# Side-chain swaps in an antibody Fv against a BrnT family toxin

Target, a BrnT family toxin from Alphaproteobacteria: MEFEWDEAKDRANRAKHGIGFEEAARVFLAAHVTVAARPGPDGEARWKVLGPLKRGMIAAVIHTDRQGRIRIISARPAKRRERRIYYGTDSPGQT

Starting antibody Fv: VH: QVQLQESGPGLVKPSETLSLTCTVSGFSVSDYALHWVRQAPGKGLEWLGVIYYGGRTEYNTPFTSRLTISVDTSKNQFSLKLSSVTAADTAVYYCARSDHNNIAHWGQGTLVTVSS VL: EIVLTQSPDFQSVTPKEKVTITCRASQSLSLNLHWYQQKPDQSPKLLIKHISTLVSGIPSRFSGSGSGTDFTLTINSLEAEDAATYYCQQSTPPPWTFGQGTKLEIK

The site centers on a target strand, V33 to V35, and the helix and loop leading into it, R26 to H32. Around them lie the N-terminal M1, strand residues W47, H63 and D65, and a helix carrying I85 to Y87.

Antibody residues are marked heavy or light, and numbering runs sequentially along each chain. All structures and effects here come from comparing computer predictions, and none was measured. Each design is judged against the baseline, the best design so far.

## The heavy loops and light CDR-L1

What does heavy S98->I, in CDR-H3, do to the starting design?

Prediction: Computed affinity falls sharply. The serine has no steady contact with the target, yet with isoleucine the antibody cannot be placed reliably. Contacts do not explain this, though a bulky, branched side chain may disturb the loop's shape.

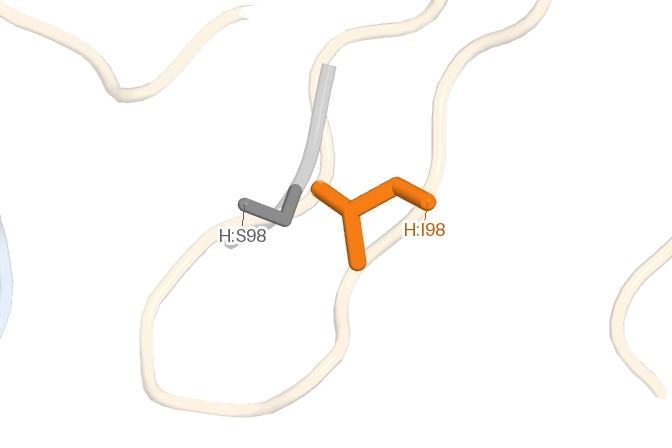
Heavy S98->I overlaid on the baseline pose, with the old side chain gray and the new one orange; target residues, blue in close-ups, are too distant to appear. Throughout, dashed lines are the polar contacts of just the one model drawn; the discussion ignores those that don't recur across predictions.

How does heavy Y52->A, in CDR-H2, fare?

Prediction: Modelled binding is greatly reduced. The tyrosine lies against target A30 and A31, and the alanine design finds no convincing binding position. These small target residues probably need a broad side chain to reach and cover them.

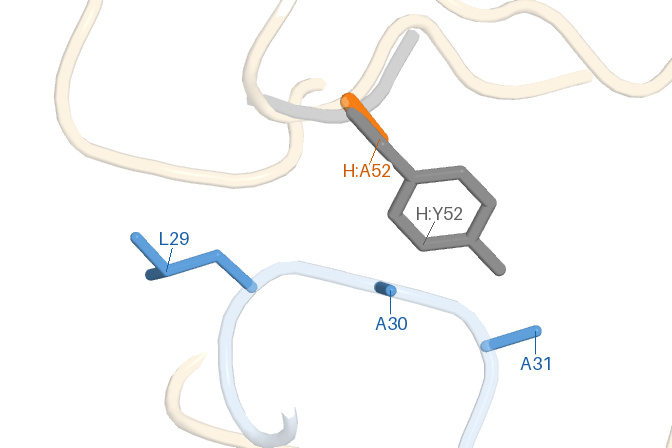
Heavy Y52->A overlaid on the baseline pose, beside target L29, A30 and A31.

What follows from light N32->E, in CDR-L1?

Prediction: The predicted effect is strongly negative. Asparagine rests against target V33 and T34 and hydrogen bonds to the T34 backbone; with glutamate, the arrangement of the complex becomes uncertain. Glutamate is longer, charged and lacks a side-chain hydrogen bond donor, any of which could be unsuitable so near the strand.

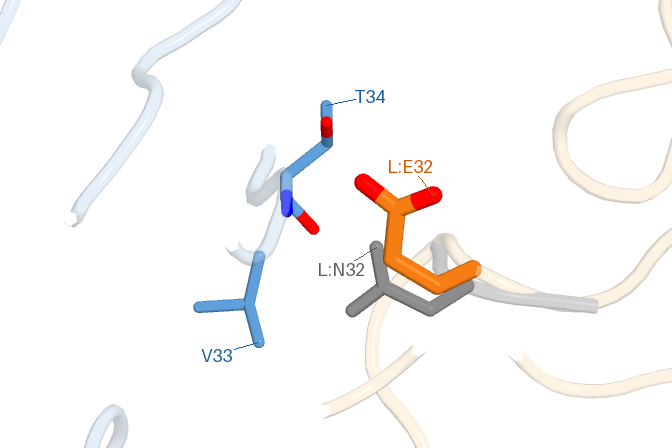
Light N32->E overlaid on the baseline pose, beside target V33 and T34.

What is the effect of heavy H100->D, in CDR-H3?

Prediction: Expected affinity falls steeply. Histidine sits against target F28, whereas the aspartate design has no dependable placement. A short, charged side chain is plausibly a poor substitute for a ring beside phenylalanine.

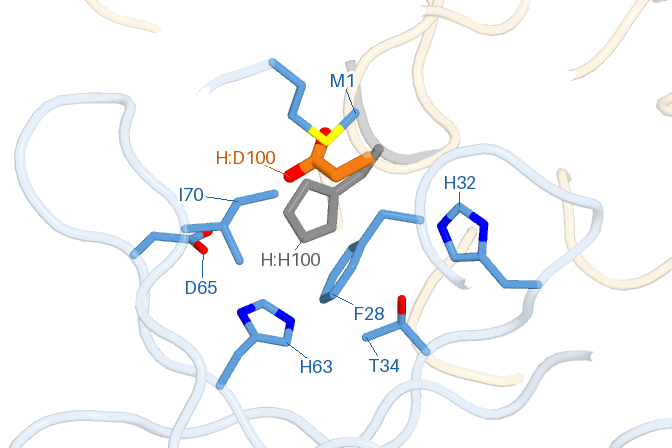
Heavy H100->D overlaid on the baseline pose, with target residues including F28, H32, H63 and D65.

And heavy H100->P, at the same position?

Prediction: Computed binding is again greatly reduced, so the starting design remains the baseline. No reliable complex emerges. Proline lacks the flat ring that meets target F28, and it may also force the loop backbone into another shape.

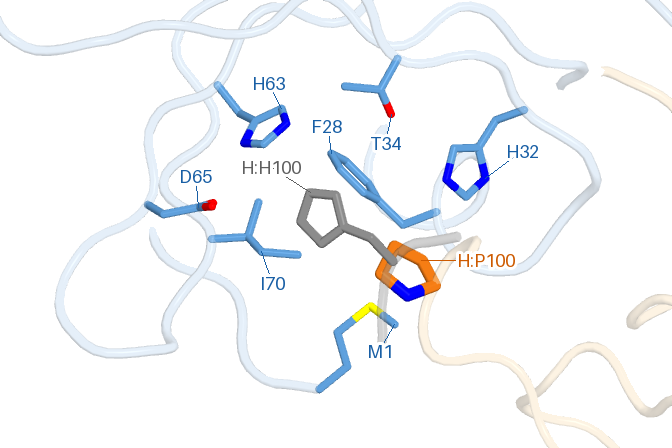
Heavy H100->P, with target residues including M1, F28, H32 and H63.

## The helices flanking the strand

What happens with heavy A33->L, in CDR-H1?

Prediction: Modelled binding is improved, and the swap joins the baseline. Alanine only grazes target L29, while leucine reaches far enough to nestle against it. The gain likely comes from burying two hydrophobic side chains together.

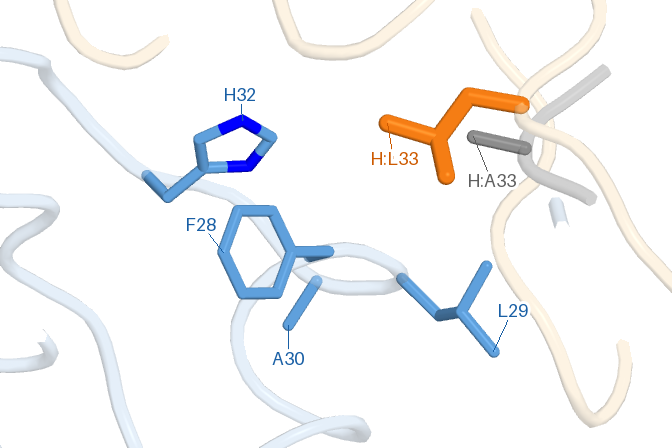
Heavy A33->L, with target F28, L29, A30 and H32.

How does light T92->Y, in CDR-L3, compare with this baseline?

Prediction: Predicted affinity rises, and the swap is kept alongside heavy L33. Threonine hardly reaches target V33. Tyrosine lies against both V33 and I85 and hydrogen bonds to the I85 backbone. Its ring appears to bridge the nonpolar surfaces of strand and helix, with the hydroxyl offering a polar anchor.

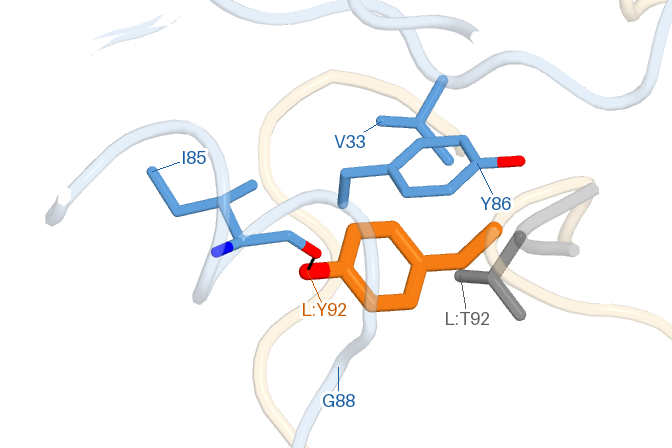
Light T92->Y, with target V33, I85, Y86 and G88.

## CDR-H3 and the surface around target H32

What does heavy H100->G do?

Prediction: The computed effect is strongly negative. The ring that meets target F28 is gone, and the antibody has no well-defined position. Glycine also gives the backbone more freedom, which may loosen the loop.

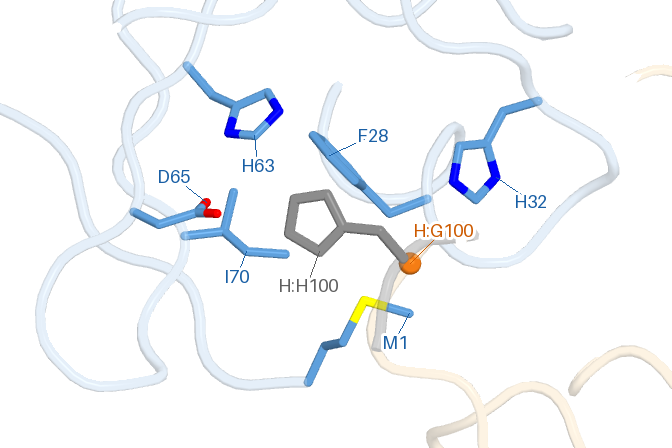
Heavy H100->G overlaid on the baseline pose, with target residues including M1, F28, H32 and H63.

One residue along, how does heavy N101->R fare?

Prediction: Modelled affinity falls sharply. In this baseline, asparagine hydrogen bonds to target T34. Arginine instead leans on T34, hydrogen bonds to target H63 and forms a salt bridge with target D65. Meanwhile, light L31 loses its packing against target T34, and light Y92 against target I85. Accommodating the long side chain may shift the light chain, at a cost the new polar contacts do not repay.

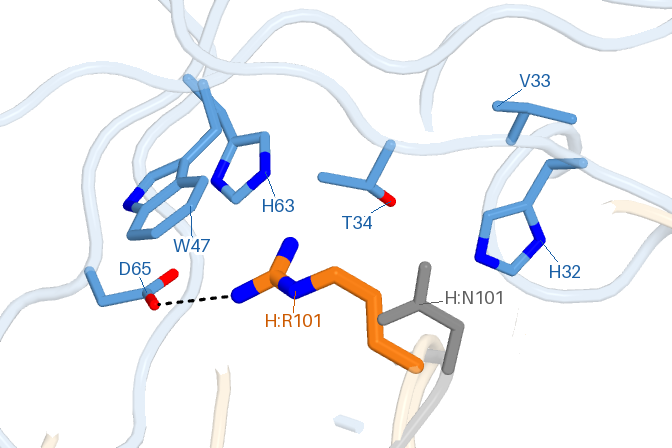
Heavy N101->R, with target residues including T34, H63 and D65.

What is the outcome of heavy H100->N?

Prediction: Expected binding is greatly reduced, and the baseline stands. Asparagine hydrogen bonds to target H32 but gives up the packing against F28, and light Y92 no longer rests on target I85. A hydrogen bond alone apparently cannot replace the histidine ring.

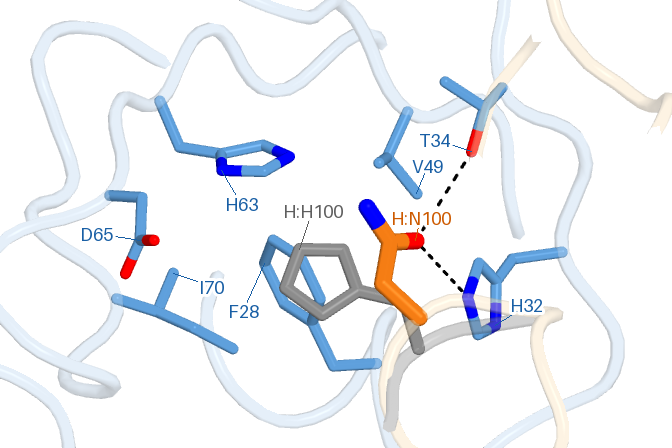
Heavy H100->N, with target residues including F28, H32 and H63.

## The light chain along the target strand

What does light S30->Y, in CDR-L1, change?

Prediction: The predicted effect is positive, and this design becomes the baseline. Serine merely brushes target T34, V35 and I85, whereas tyrosine settles against V35 and I85. The larger ring probably covers hydrophobic surface that serine leaves exposed.

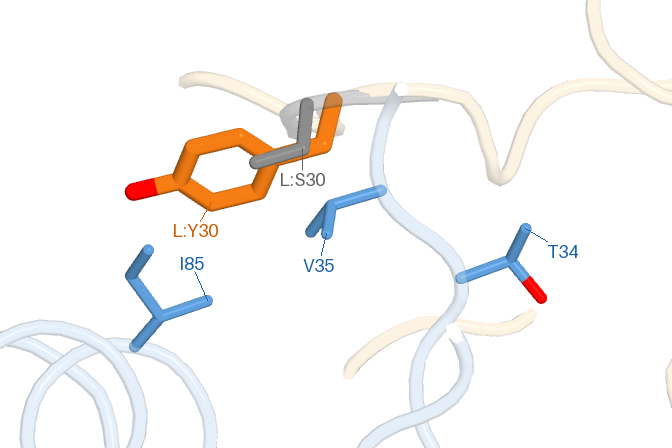
Light S30->Y, with target T34, V35 and I85.

What happens with light Y92->T, which returns to the starting residue?

Prediction: Computed affinity falls, so tyrosine stays. Threonine loses the hydrogen bond to the target I85 backbone and keeps only a glancing contact with V33. Elsewhere, heavy H100 gains a hydrogen bond to target H63 and light P93 meets target Y86, while the salt bridge from framework residue light K49 to target D65 disappears. The tyrosine seems to matter even with light Y30 also touching target I85.

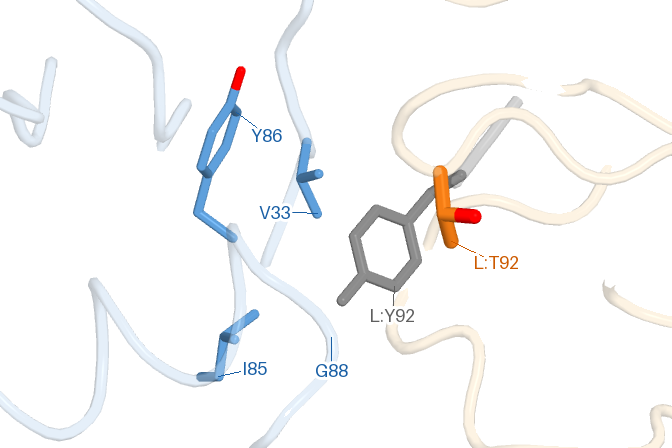
Light Y92->T, with target V33, I85, Y86 and G88.

How does light L31->T, in CDR-L1, compare?

Prediction: Modelled binding is reduced, and leucine is retained. Leucine lies along target T34, V35 and A36, with a backbone-to-backbone hydrogen bond to T34. Threonine still bonds to the T34 backbone and touches target V35, A36 and W47, and light H50 also gains contact with W47. However, the main-chain pairing and the packing against T34 are lost, which suggests that they count for more than the added contacts.

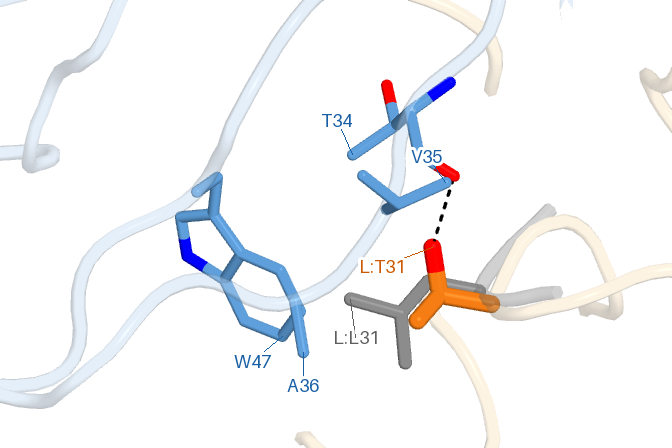
Light L31->T, with target T34, V35, A36 and W47.

Next door, what is the effect of light N32->M?

Prediction: Expected affinity falls steeply, and the swap is dropped. The methionine design yields no trustworthy complex. Like glutamate, methionine is longer than asparagine and lacks the amide that bonds to the target T34 backbone. Since it is neutral, charge alone is unlikely to explain both results.

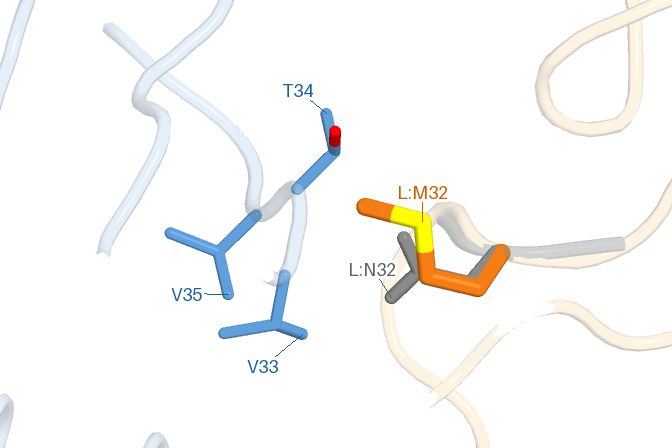
Light N32->M overlaid on the baseline pose, beside target V33, T34 and V35.

## The heavy chain at the target's N-terminus

What follows from heavy Y32->F, in CDR-H1?

Prediction: Predicted binding is essentially unchanged, and the baseline keeps tyrosine. Both rings lie against target M1, but only tyrosine hydrogen bonds to its backbone. That bond appears to add little, perhaps because water can satisfy the same groups at a chain end.

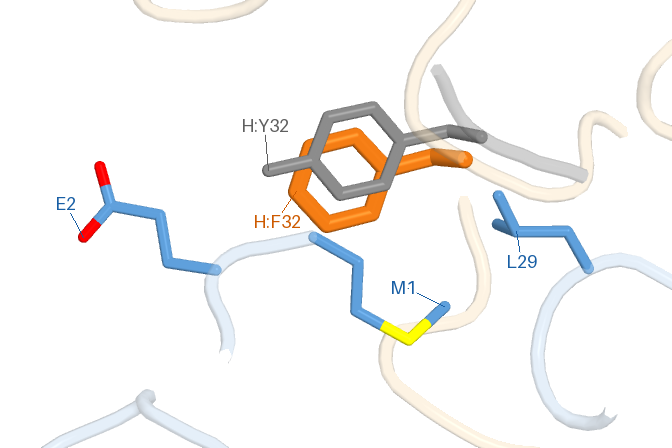
Heavy Y32->F, with target M1, E2 and L29.

How does heavy H100->A fare?

Prediction: The modelled effect is negative, so histidine remains. In this baseline it packs against target M1 and F28, while alanine only skims M1, F28 and H32. Light H50 gains contact with target W47. The loss is milder than with aspartate, proline, glycine or asparagine, although those are compared with earlier baselines. Alanine may sacrifice the ring without adding a mismatched polar group or unusual backbone behavior.

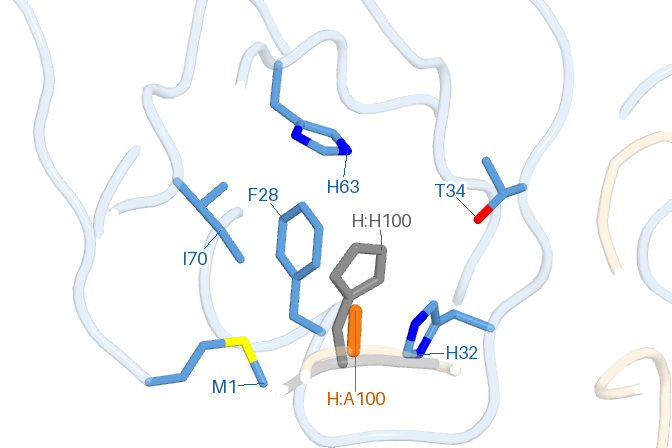
Heavy H100->A, with target residues including M1, F28 and H32.

## Light CDR-L3 and CDR-L1

What does light P93->R, in CDR-L3, do?

Prediction: Computed affinity rises, and arginine enters the baseline. Proline touches target Y86 in the starting design but has no steady contact by this stage. Arginine hydrogen bonds to the backbones of target Y86 and Y87 and lies against Y87 and G88. Backbone carbonyls at the end of a helix often lack partners, which may explain why a long, positive donor suits this spot. Elsewhere, heavy H100 gains a hydrogen bond to target H63, and heavy N101 loses its bond to target T34.

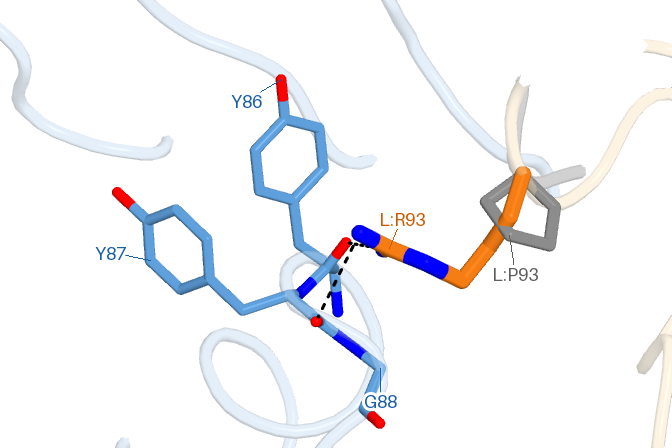
Light P93->R, with target Y86, Y87 and G88.

What is the outcome of light N32->F, in CDR-L1?

Prediction: Modelled binding is greatly reduced, and asparagine stays. With phenylalanine, the antibody cannot be positioned with confidence. The ring cannot make asparagine's hydrogen bond to the target T34 backbone and probably crowds the strand, consistent with the other larger residues tried here.

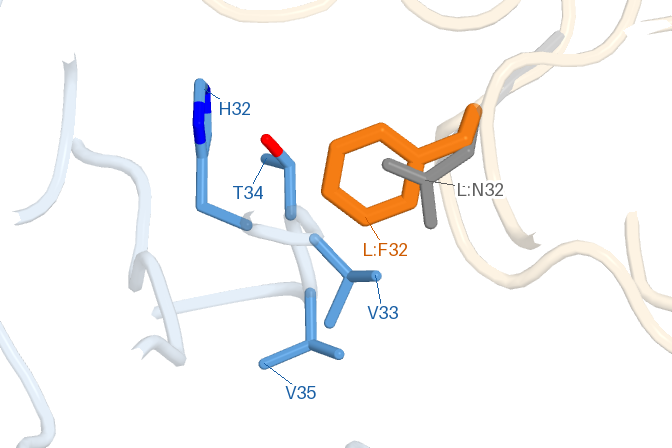
Light N32->F overlaid on the baseline pose, beside target H32, V33, T34 and V35.

## The whole interface

The best design is heavy A33->L + light S30->Y + light T92->Y + light P93->R. Its predicted binding is greatly improved over the start, and its interface is modelled with confidence.

Its sequence: VH: QVQLQESGPGLVKPSETLSLTCTVSGFSVSDYLLHWVRQAPGKGLEWLGVIYYGGRTEYNTPFTSRLTISVDTSKNQFSLKLSSVTAADTAVYYCARSDHNNIAHWGQGTLVTVSS VL: EIVLTQSPDFQSVTPKEKVTITCRASQSLYLNLHWYQQKPDQSPKLLIKHISTLVSGIPSRFSGSGSGTDFTLTINSLEAEDAATYYCQQSYRPPWTFGQGTKLEIK

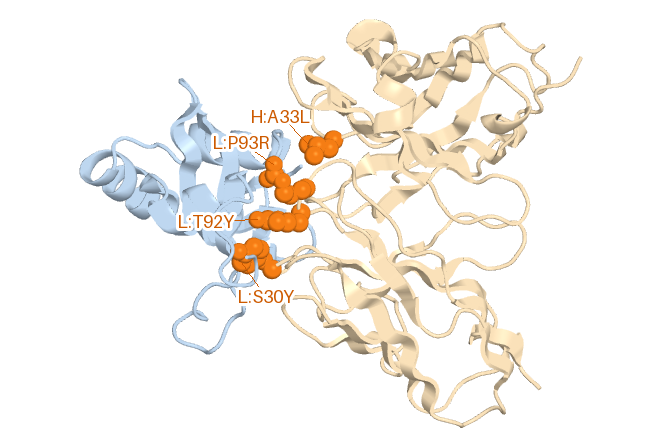
The final complex, with the target pale blue, the antibody pale orange and side chains that differ from the start as orange spheres.

Along the target strand, the predictions favor a close fit to the T34 backbone, with leucine at light 31 and the short amide of asparagine at light 32. Over the preceding helix and loop they favor rings: tyrosine at heavy 52 covering target A30 and A31, and histidine at heavy 100, which in the final model meets target F28 and hydrogen bonds to H32 and H63. Against target M1, tyrosine and phenylalanine serve about equally at heavy 32.

Around this core, the predictions favor side chains long enough to reach nearby hydrophobic surface: leucine at heavy 33 for target L29, and tyrosines at light 30 and 92 for target V33, V35 and I85. At the helix end, they favor arginine at light 93, bonding to the backbone of target Y86 and Y87.

They argue against larger residues at light 32, threonine at light 31, removing the rings at heavy 52, heavy 100 or light 92, and adding bulk to CDR-H3 with isoleucine at heavy 98 or arginine at heavy 101. Even a new salt bridge can come with lower predicted affinity when packing elsewhere is lost.